Client: The target is a type II toxin-antitoxin system RelE/ParE family toxin from Eggerthella sinensis.

Target sequence: MRTVKPRKVELLDDAVEDLRAIRGQVYRASKSKQVADSYLKKIRRRLRPLEYGAAAYPRYFYQGGKDSGFRFCVTENHVAFFTFDEERVRVKRVLHKRMNFDDTLVD

Starting minibinder: MSTAERLMEFYGKLVRLLEAGNSEEIVREVEKIYKETKSLNAAEIFLFLVKQKINRVEYEIKKKPTPSKEELLKTLKEYDEKVKKKVERLRQ

Predicted starting complex, target first:
Amino acid sequence: MRTVKPRKVELLDDAVEDLRAIRGQVYRASKSKQVADSYLKKIRRRLRPLEYGAAAYPRYFYQGGKDSGFRFCVTENHVAFFTFDEERVRVKRVLHKRMNFDDTLVD
Amino acid sequence: MSTAERLMEFYGKLVRLLEAGNSEEIVREVEKIYKETKSLNAAEIFLFLVKQKINRVEYEIKKKPTPSKEELLKTLKEYDEKVKKKVERLRQ
């Protein structure tokens, strides 16, 4: 039987901190815990499909055309950057779409 | 249609316009989605996607340069400049 085994989606420490900062930013802007929590749920929902489709997501290239080694998944206002192997998807960062990704993603 | 499905449809249309359309058409579509959603989110994500296409074409040129890739890169940079200007104007 040749079924594709789903990968476990893991948020690395930097990504967890990114999500905490995002929640705080949304809370301060909306003054609502419910809005902040809902926004994080939207991000997490967009990451769920990575467990069975990570290899289909586009590669991220630095300015100048250098392959970063990351793939990316676009969410509402943020972009999740990840790598994967046979068993896991490792989400490294979740960054606002207006950030300088090249400076932040340096490996 | 869900918000996520509407965004995916919009991005697919913009990718096609990047390859076959012109800068006037692309700017009109960016403005249209801004008016419909009252948000710059889609336009800013589109800017990110245009920049990624540029970076990918630059990668491909480094591996195997061709005149058609060089011309595509020039066109994409023109689109990036015009969309960026439109987004900045809408943000004011």
């Amino acid at each position: 039987m040749r079924t594709v085994k789903p990968r476990k989606v893991e948020l690395l420490d930097d990504a967890v901190e990114d999500l905490r900062a995002i929640r705080g930013q949304v809370y301060r802007a909306s003054k609502s815990k419910q809005v902040a929590d809902s926004y994080l749920k939207k991000i997490r929902r967009r990451l769920r499909p990575l467990e069975y489709g990570a290899a289909a997501y586009p590669r991220y290239f630095y300015q100048g055309g250098k392959d970063s080694g990351f793939r990316f998944c676009v969410t509402e206002n943020h972009v999740a950057f990840f790598t994967f192997d046979e068993e896991r998807v490792r989400v490294k960062r979740v960054l606002h779409k207006r950030m300088n990704f090249d400076d932040t993603l340096v490996d | 249609m869900s918000t996520a499905e509407r965004l995916m449809e919009f991005y697919g249309k913009l990718v096609r316009l990047l390859e076959a359309g012109n800068s006037e058409e692309i700017v009109r579509e960016v403005e249209k989605i801004y008016k419909e959603t009252k948000s710059l989110n889609a336009a800013e994500i589109f800017l990110f996607l245009v920049k990624q296409k540029i970076n990918r074409v630059e990668y491909e040129i480094k591996k195997k340069p061709t005149p058609s890739k060089e011309e595509l890169l020039k066109t994409l940079k023109e689109y990036d400049e015009k969309v960026k200007k439109k987004v900045e104007r809408l943000r004011q």

Consultant: All structures and outcomes here are model predictions, untested by experiment.

Client: Binder I54 has no steady target contact, and E58 only grazes target G64 and G65. Does I54V with E58Q reduce affinity?

Consultant: Yes, predicted affinity falls sharply, and the mutant cannot be placed reliably on the target. Such sparse contacts don't explain the loss. Valine may weaken helix 3, where both edits sit, but their effects aren't separated. The starting design remains the parent sequence, on which further edits are made.

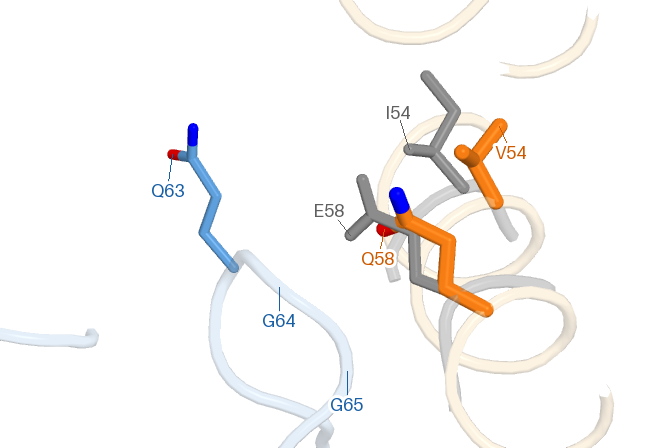
I54V and E58Q near target Q63, G64 and G65, with old side chains gray, new ones orange and target residues blue. Throughout, dashed lines are the polar contacts of just the one model drawn; the text follows the consensus of the predictions, so the two can differ.

Client: In helix 3, binder I45 rests against target V74 and K97, while F48 nestles among target Y60, F72, V74, V79 and F101. How does I45M with F48L compare with the parent sequence?

Consultant: It falls short in predicted affinity, and its placement is uncertain. Leucine probably fills that aromatic, hydrophobic patch less well than phenylalanine, though the flexible methionine may also contribute.

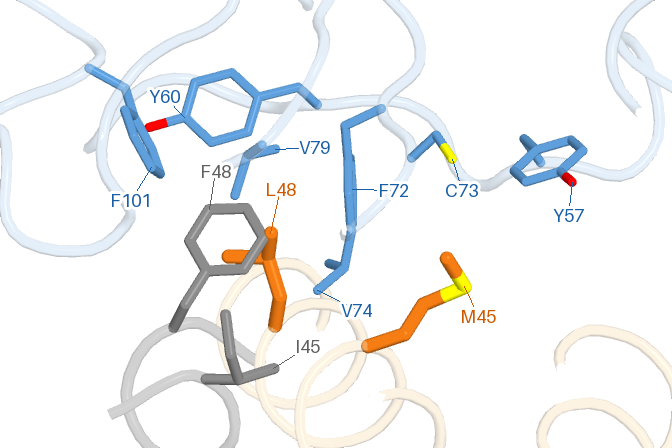
I45M and F48L, with target residues including Y60, F72, V74, V79 and F101.

Client: Binder N41 hydrogen-bonds to target K97. Binder Q52 lies against target Y60 and F72 and hydrogen-bonds to the F61 backbone. What is the impact of N41F with Q52L?

Consultant: Predicted binding strength decreases greatly, and no clear binding mode emerges. Neither new side chain can form hydrogen bonds, so helix 3 plausibly loses polar anchors that position it.

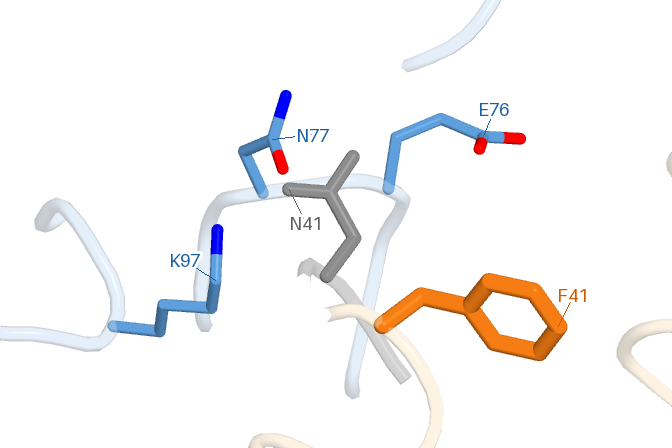
N41F overlaid on the parent pose, near target E76, N77 and K97.

Client: Binder L90, in helix 4, makes no lasting target contact. What would you anticipate from L90G?

Consultant: A large decline in predicted binding, with no dependable placement. The cause may be indirect: glycine removes a hydrophobic side chain and loosens helices, which could destabilize the binder's fold.

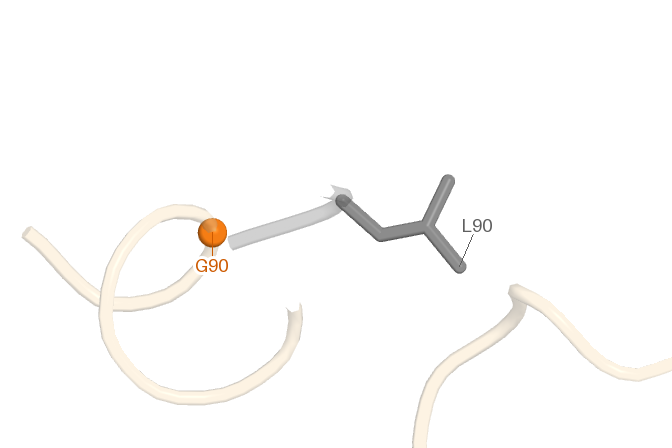
L90G overlaid on the parent pose, with no target residue close enough to draw.

Client: Binder Q52 and N55 both hydrogen-bond to the target's F61 backbone, and N55 also leans on target F61 and Y62. Does Q52V with N55A reduce affinity?

Consultant: Yes, computed affinity drops steeply, and the binder's position becomes unclear. Valine and alanine are smaller and lack amide groups, so they probably give up both packing and the grip on that loop's backbone.

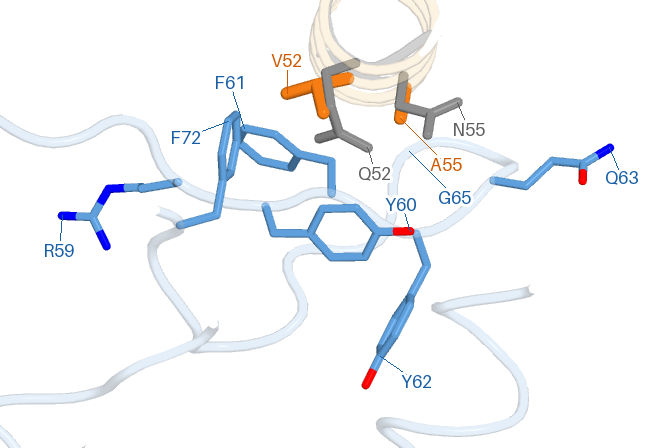
Q52V and N55A overlaid on the parent pose, near target Y60, F61, Y62 and F72.

Client: Binder E58 just brushes target G64 and G65. How does E58S alone compare with the parent sequence?

Consultant: It falls far short in predicted affinity and finds no convincing placement. Those faint contacts don't account for this. Perhaps serine supports the helix less well, or is too short to reach the loop.

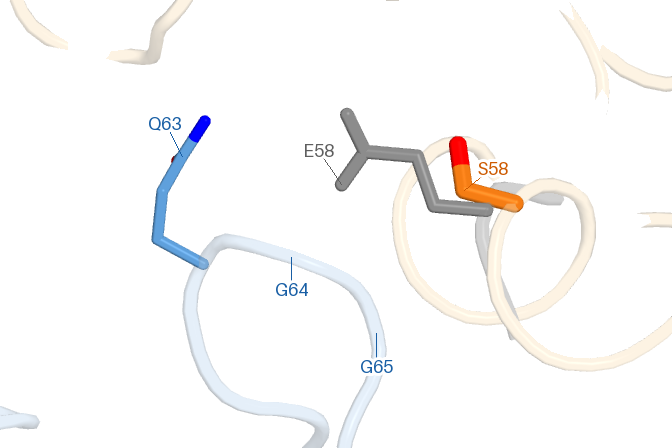
E58S beside target Q63, G64 and G65.

Client: Binder A4, in helix 1, grazes target R46, while K53, in helix 3, has no steady target contact. Identify the impact of A4R with K53M.

Consultant: Predicted binding strength increases greatly, and this mutant becomes the parent sequence. The binder shifts, and its R4 lies against target V74, T75 and the like-charged R46. More of helix 1 engages: binder M8 meets target P58 and F72, and binder Y11 meets P58. M53 makes no steady target contact, and this mutant alone cannot tell us which edit helps.

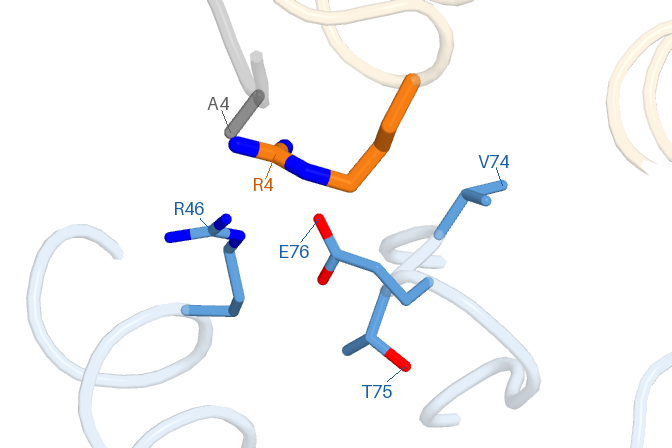
A4R near target R46, V74, T75 and E76, with the old binder overlaid on the new pose.

Client: Binder E58 now rests on target G64 and hydrogen-bonds to its backbone. What would you expect from E58K?

Consultant: Essentially no change in predicted binding, so E58 stays. K58 bonds to the target's Q63 backbone instead, while binder N55 gains a bond to the target's Y62 backbone and contact with Q63. A backbone offers both donors and acceptors, which may let either charge find a partner.

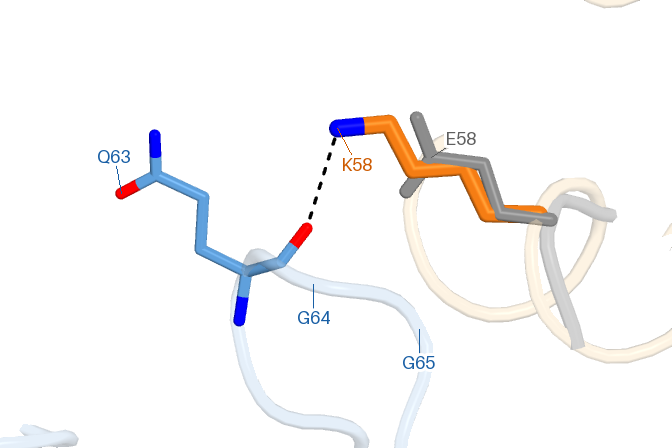
E58K beside target Q63, G64 and G65.

Client: Binder R4 touches target R46, V74 and T75. Does reverting it with R4A reduce affinity?

Consultant: No, predicted affinity increases, making this the parent sequence. A4 still touches target V74 and T75, and binder E5 now meets target R46. Removing a positive charge beside R46 probably relieves repulsion.

Only K53M now differs from the start, so that edit earns the credit for the overall gain. Its effect appears indirect, perhaps through better packing between the binder's helices.

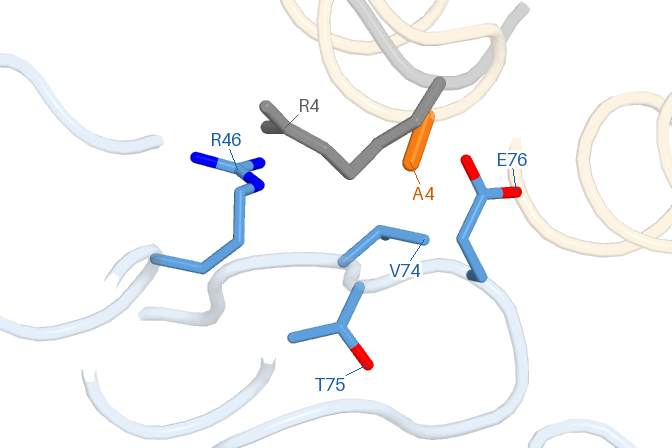
R4A near target R46, V74, T75 and E76.

Client: Binder N41 now hydrogen-bonds to target E76 and K97, and Q52 still bonds to the target's F61 backbone. How does N41Q with Q52L compare?

Consultant: It falls short of the parent sequence in modelled affinity. Q41 touches target E76, and L52 touches target Y60, F61 and F72, but their hydrogen bonds are gone. Binder E44 also loses its packing against target R98. Simple contact seems a poor substitute for those bonds, though either edit could be responsible.

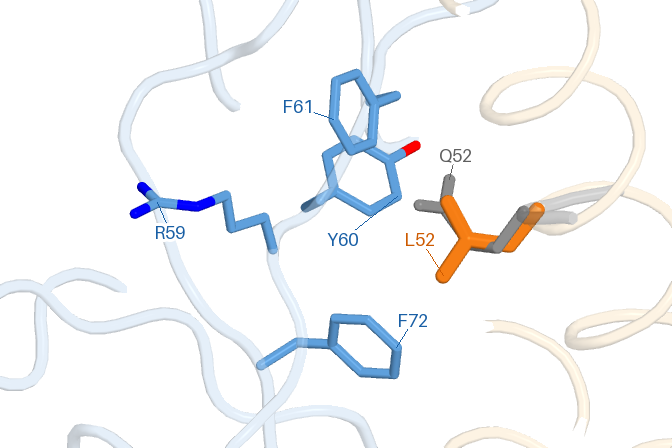
Q52L among target R59, Y60, F61 and F72.

Client: Binder E5, in helix 1, lies against target R46. What is the impact of E5A?

Consultant: Predicted binding strength is about the same, so E5 stays. Alanine only skims R46, suggesting that this contact adds little despite the opposite charges.

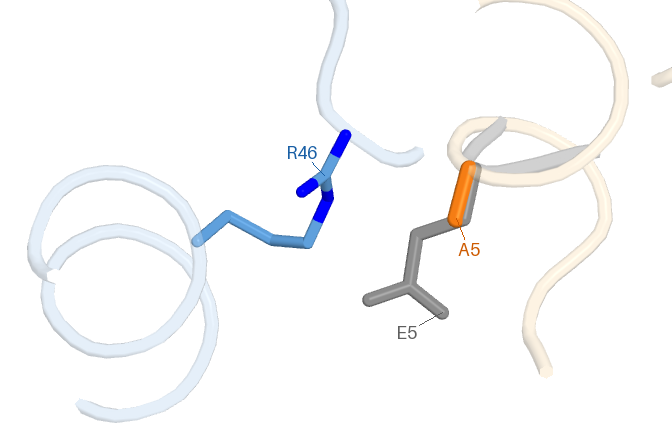
E5A beside target R46.

Client: Binder E5 touches target R46, while N55 contacts target F61 and Y62 and bonds to the F61 backbone. What would you anticipate from E5Y with N55M?

Consultant: Essentially no change in computed binding, and neither edit is kept. Y5 hardly reaches R46. M55 loses the hydrogen bond but spreads across target F61, Y62 and Q63, so added packing may compensate.

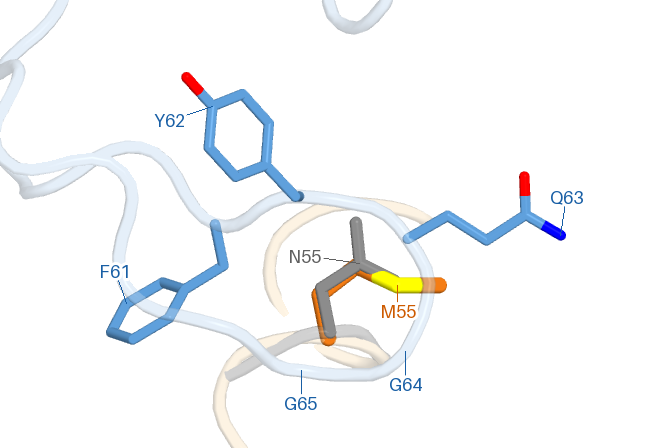
N55M along target F61, Y62, Q63, G64 and G65.

Client: Binder F10, in helix 1, has no regular target contact, and E58 bonds to the target's G64 backbone. Does F10L with E58Q reduce affinity?

Consultant: No, predicted affinity seems steady, and the parent sequence stands. Q58 preserves the bond and contact with G64, as an amide of similar length can. Binder E44 loses its packing against target R98, apparently at little cost.

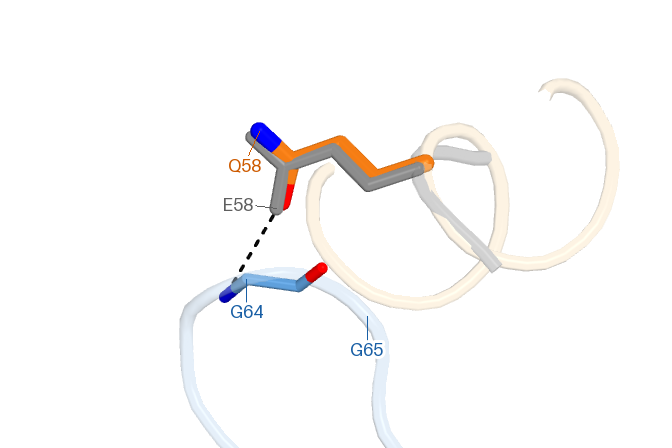
E58Q beside target G64 and G65.

Client: How does E58Q alone, at that same G64 contact, compare with the parent sequence?

Consultant: It matches closely in predicted affinity and is not carried forward. The backbone bond persists, so the negative charge seems dispensable. This casts suspicion on I54V in the first mutant, although that had a different parent sequence.

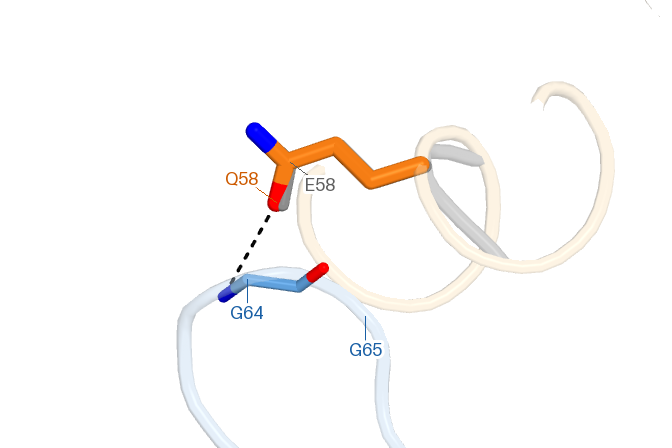
E58Q with target G64 and G65.

Client: With alanine back at position 4, binder E58 still bonds to target G64. Identify the impact of E58K here.

Consultant: Predicted binding strength is again essentially unaffected, and E58 stays. K58 switches to the target's Q63 backbone, and binder N55 again adds contacts with target Y62 and Q63. Long polar side chains seem interchangeable here in this pose.

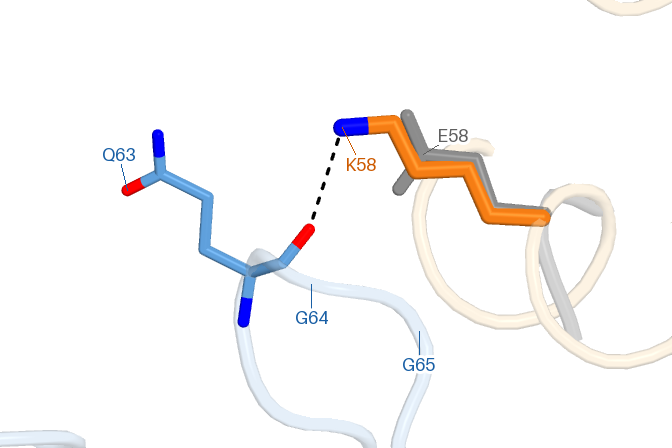
E58K near target Q63, G64 and G65.

Client: Binder Q52 contacts target Y60, F72 and the F61 backbone, while Y59 rests on target F61 and G65. What would you expect from Q52M with Y59R?

Consultant: A large decline in predicted binding. Neither new residue holds a steady target contact, and the binder shifts. Its A4, Y11 and E44 lose packing against target T75, F72 and R98, respectively. Removing an amide and an aromatic ring together probably releases the F61 loop, with effects across the interface.

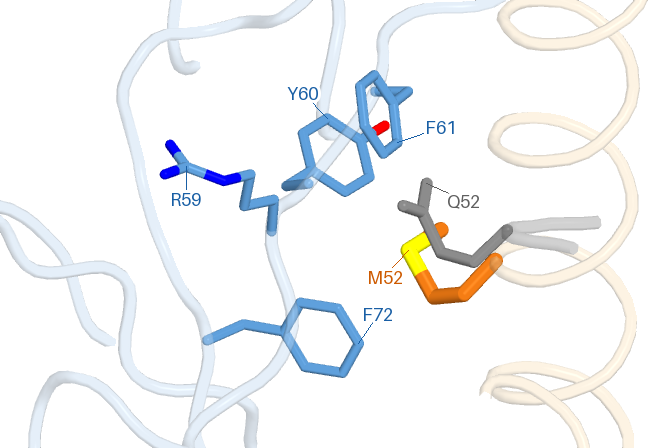
Q52M with target R59, Y60, F61 and F72.

Client: Binder M8 lies across target P58, F72 and V74, while E44 forms salt bridges with target K97 and R98. Does M8I with E44D reduce affinity?

Consultant: Yes, predicted affinity decreases greatly. I8 reaches only V74, and D44 keeps the salt bridges but no longer packs against R98. Both side chains have less reach. Since that R98 packing is lost harmlessly in another mutant, M8I is the likelier cause, though it isn't isolated.

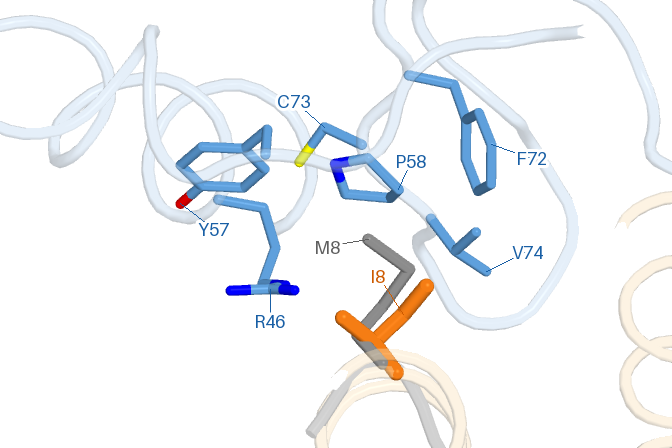
M8I with target residues including P58, F72 and V74.

Client: In helix 3, binder L49 touches target F72, and R56 lies against target F61. How does L49V with R56M compare with the parent sequence?

Consultant: It falls far short in predicted affinity. V49 loses F72, while M56 retains F61. Binder A4 loses target T75, and a new salt bridge from binder E5 to target R46 does not compensate. The shorter valine may leave a hydrophobic gap, though losing arginine against the F61 ring could also matter.

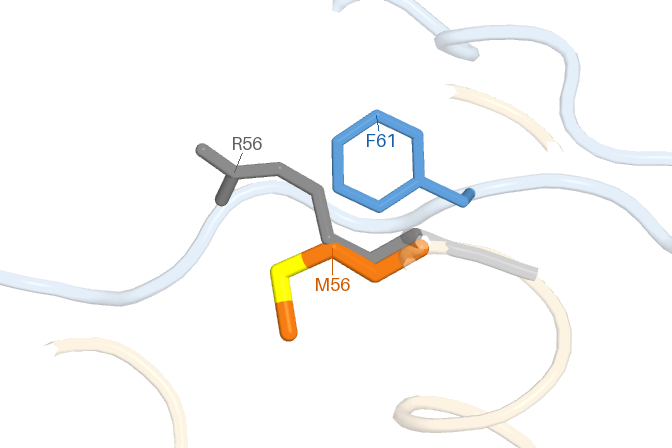
R56M beside target F61.

Client: Which design is best overall?

Consultant: The starting design with K53M alone, which is predicted to bind far better than the start, with a confidently modelled interface.

Its sequence: MSTAERLMEFYGKLVRLLEAGNSEEIVREVEKIYKETKSLNAAEIFLFLVKQMINRVEYEIKKKPTPSKEELLKTLKEYDEKVKKKVERLRQ

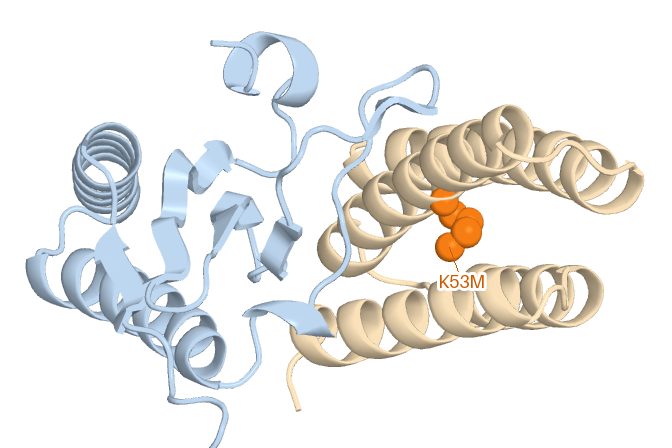
The final complex, with the target pale blue, the binder pale orange and the K53M side chain as orange spheres.

Client: What does this target want from a binder?

Consultant: The predictions favor broad hydrophobic coverage around target F72 and V74. Binder helix 3 supplies aromatic F48, flanked by I45 and L49, while helix 1 adds the long M8 and aromatic Y11, both also reaching target P58. Methionine at binder position 53 appears to support this arrangement indirectly.

They also favor polar anchors on either side. Binder N41 hydrogen-bonds to target E76 and K97, and the binder's acidic E44 pairs with target K97 and R98. At the target's F61 loop, the amide of binder Q52 holds the backbone while R56 and Y59 lie against F61. Binder position 5 is permissive, 55 appears to accept methionine, and 58 accepts glutamate, glutamine or lysine once M53 is present.

The predictions disfavor a positive charge at binder position 4 beside target R46, shorter side chains over the hydrophobic patch, and nonpolar replacements for Q52, though the latter two lessons rest on paired edits. The losses with L90G and E58S in the starting design also argue against residues that weaken helices, even where they scarcely meet the target.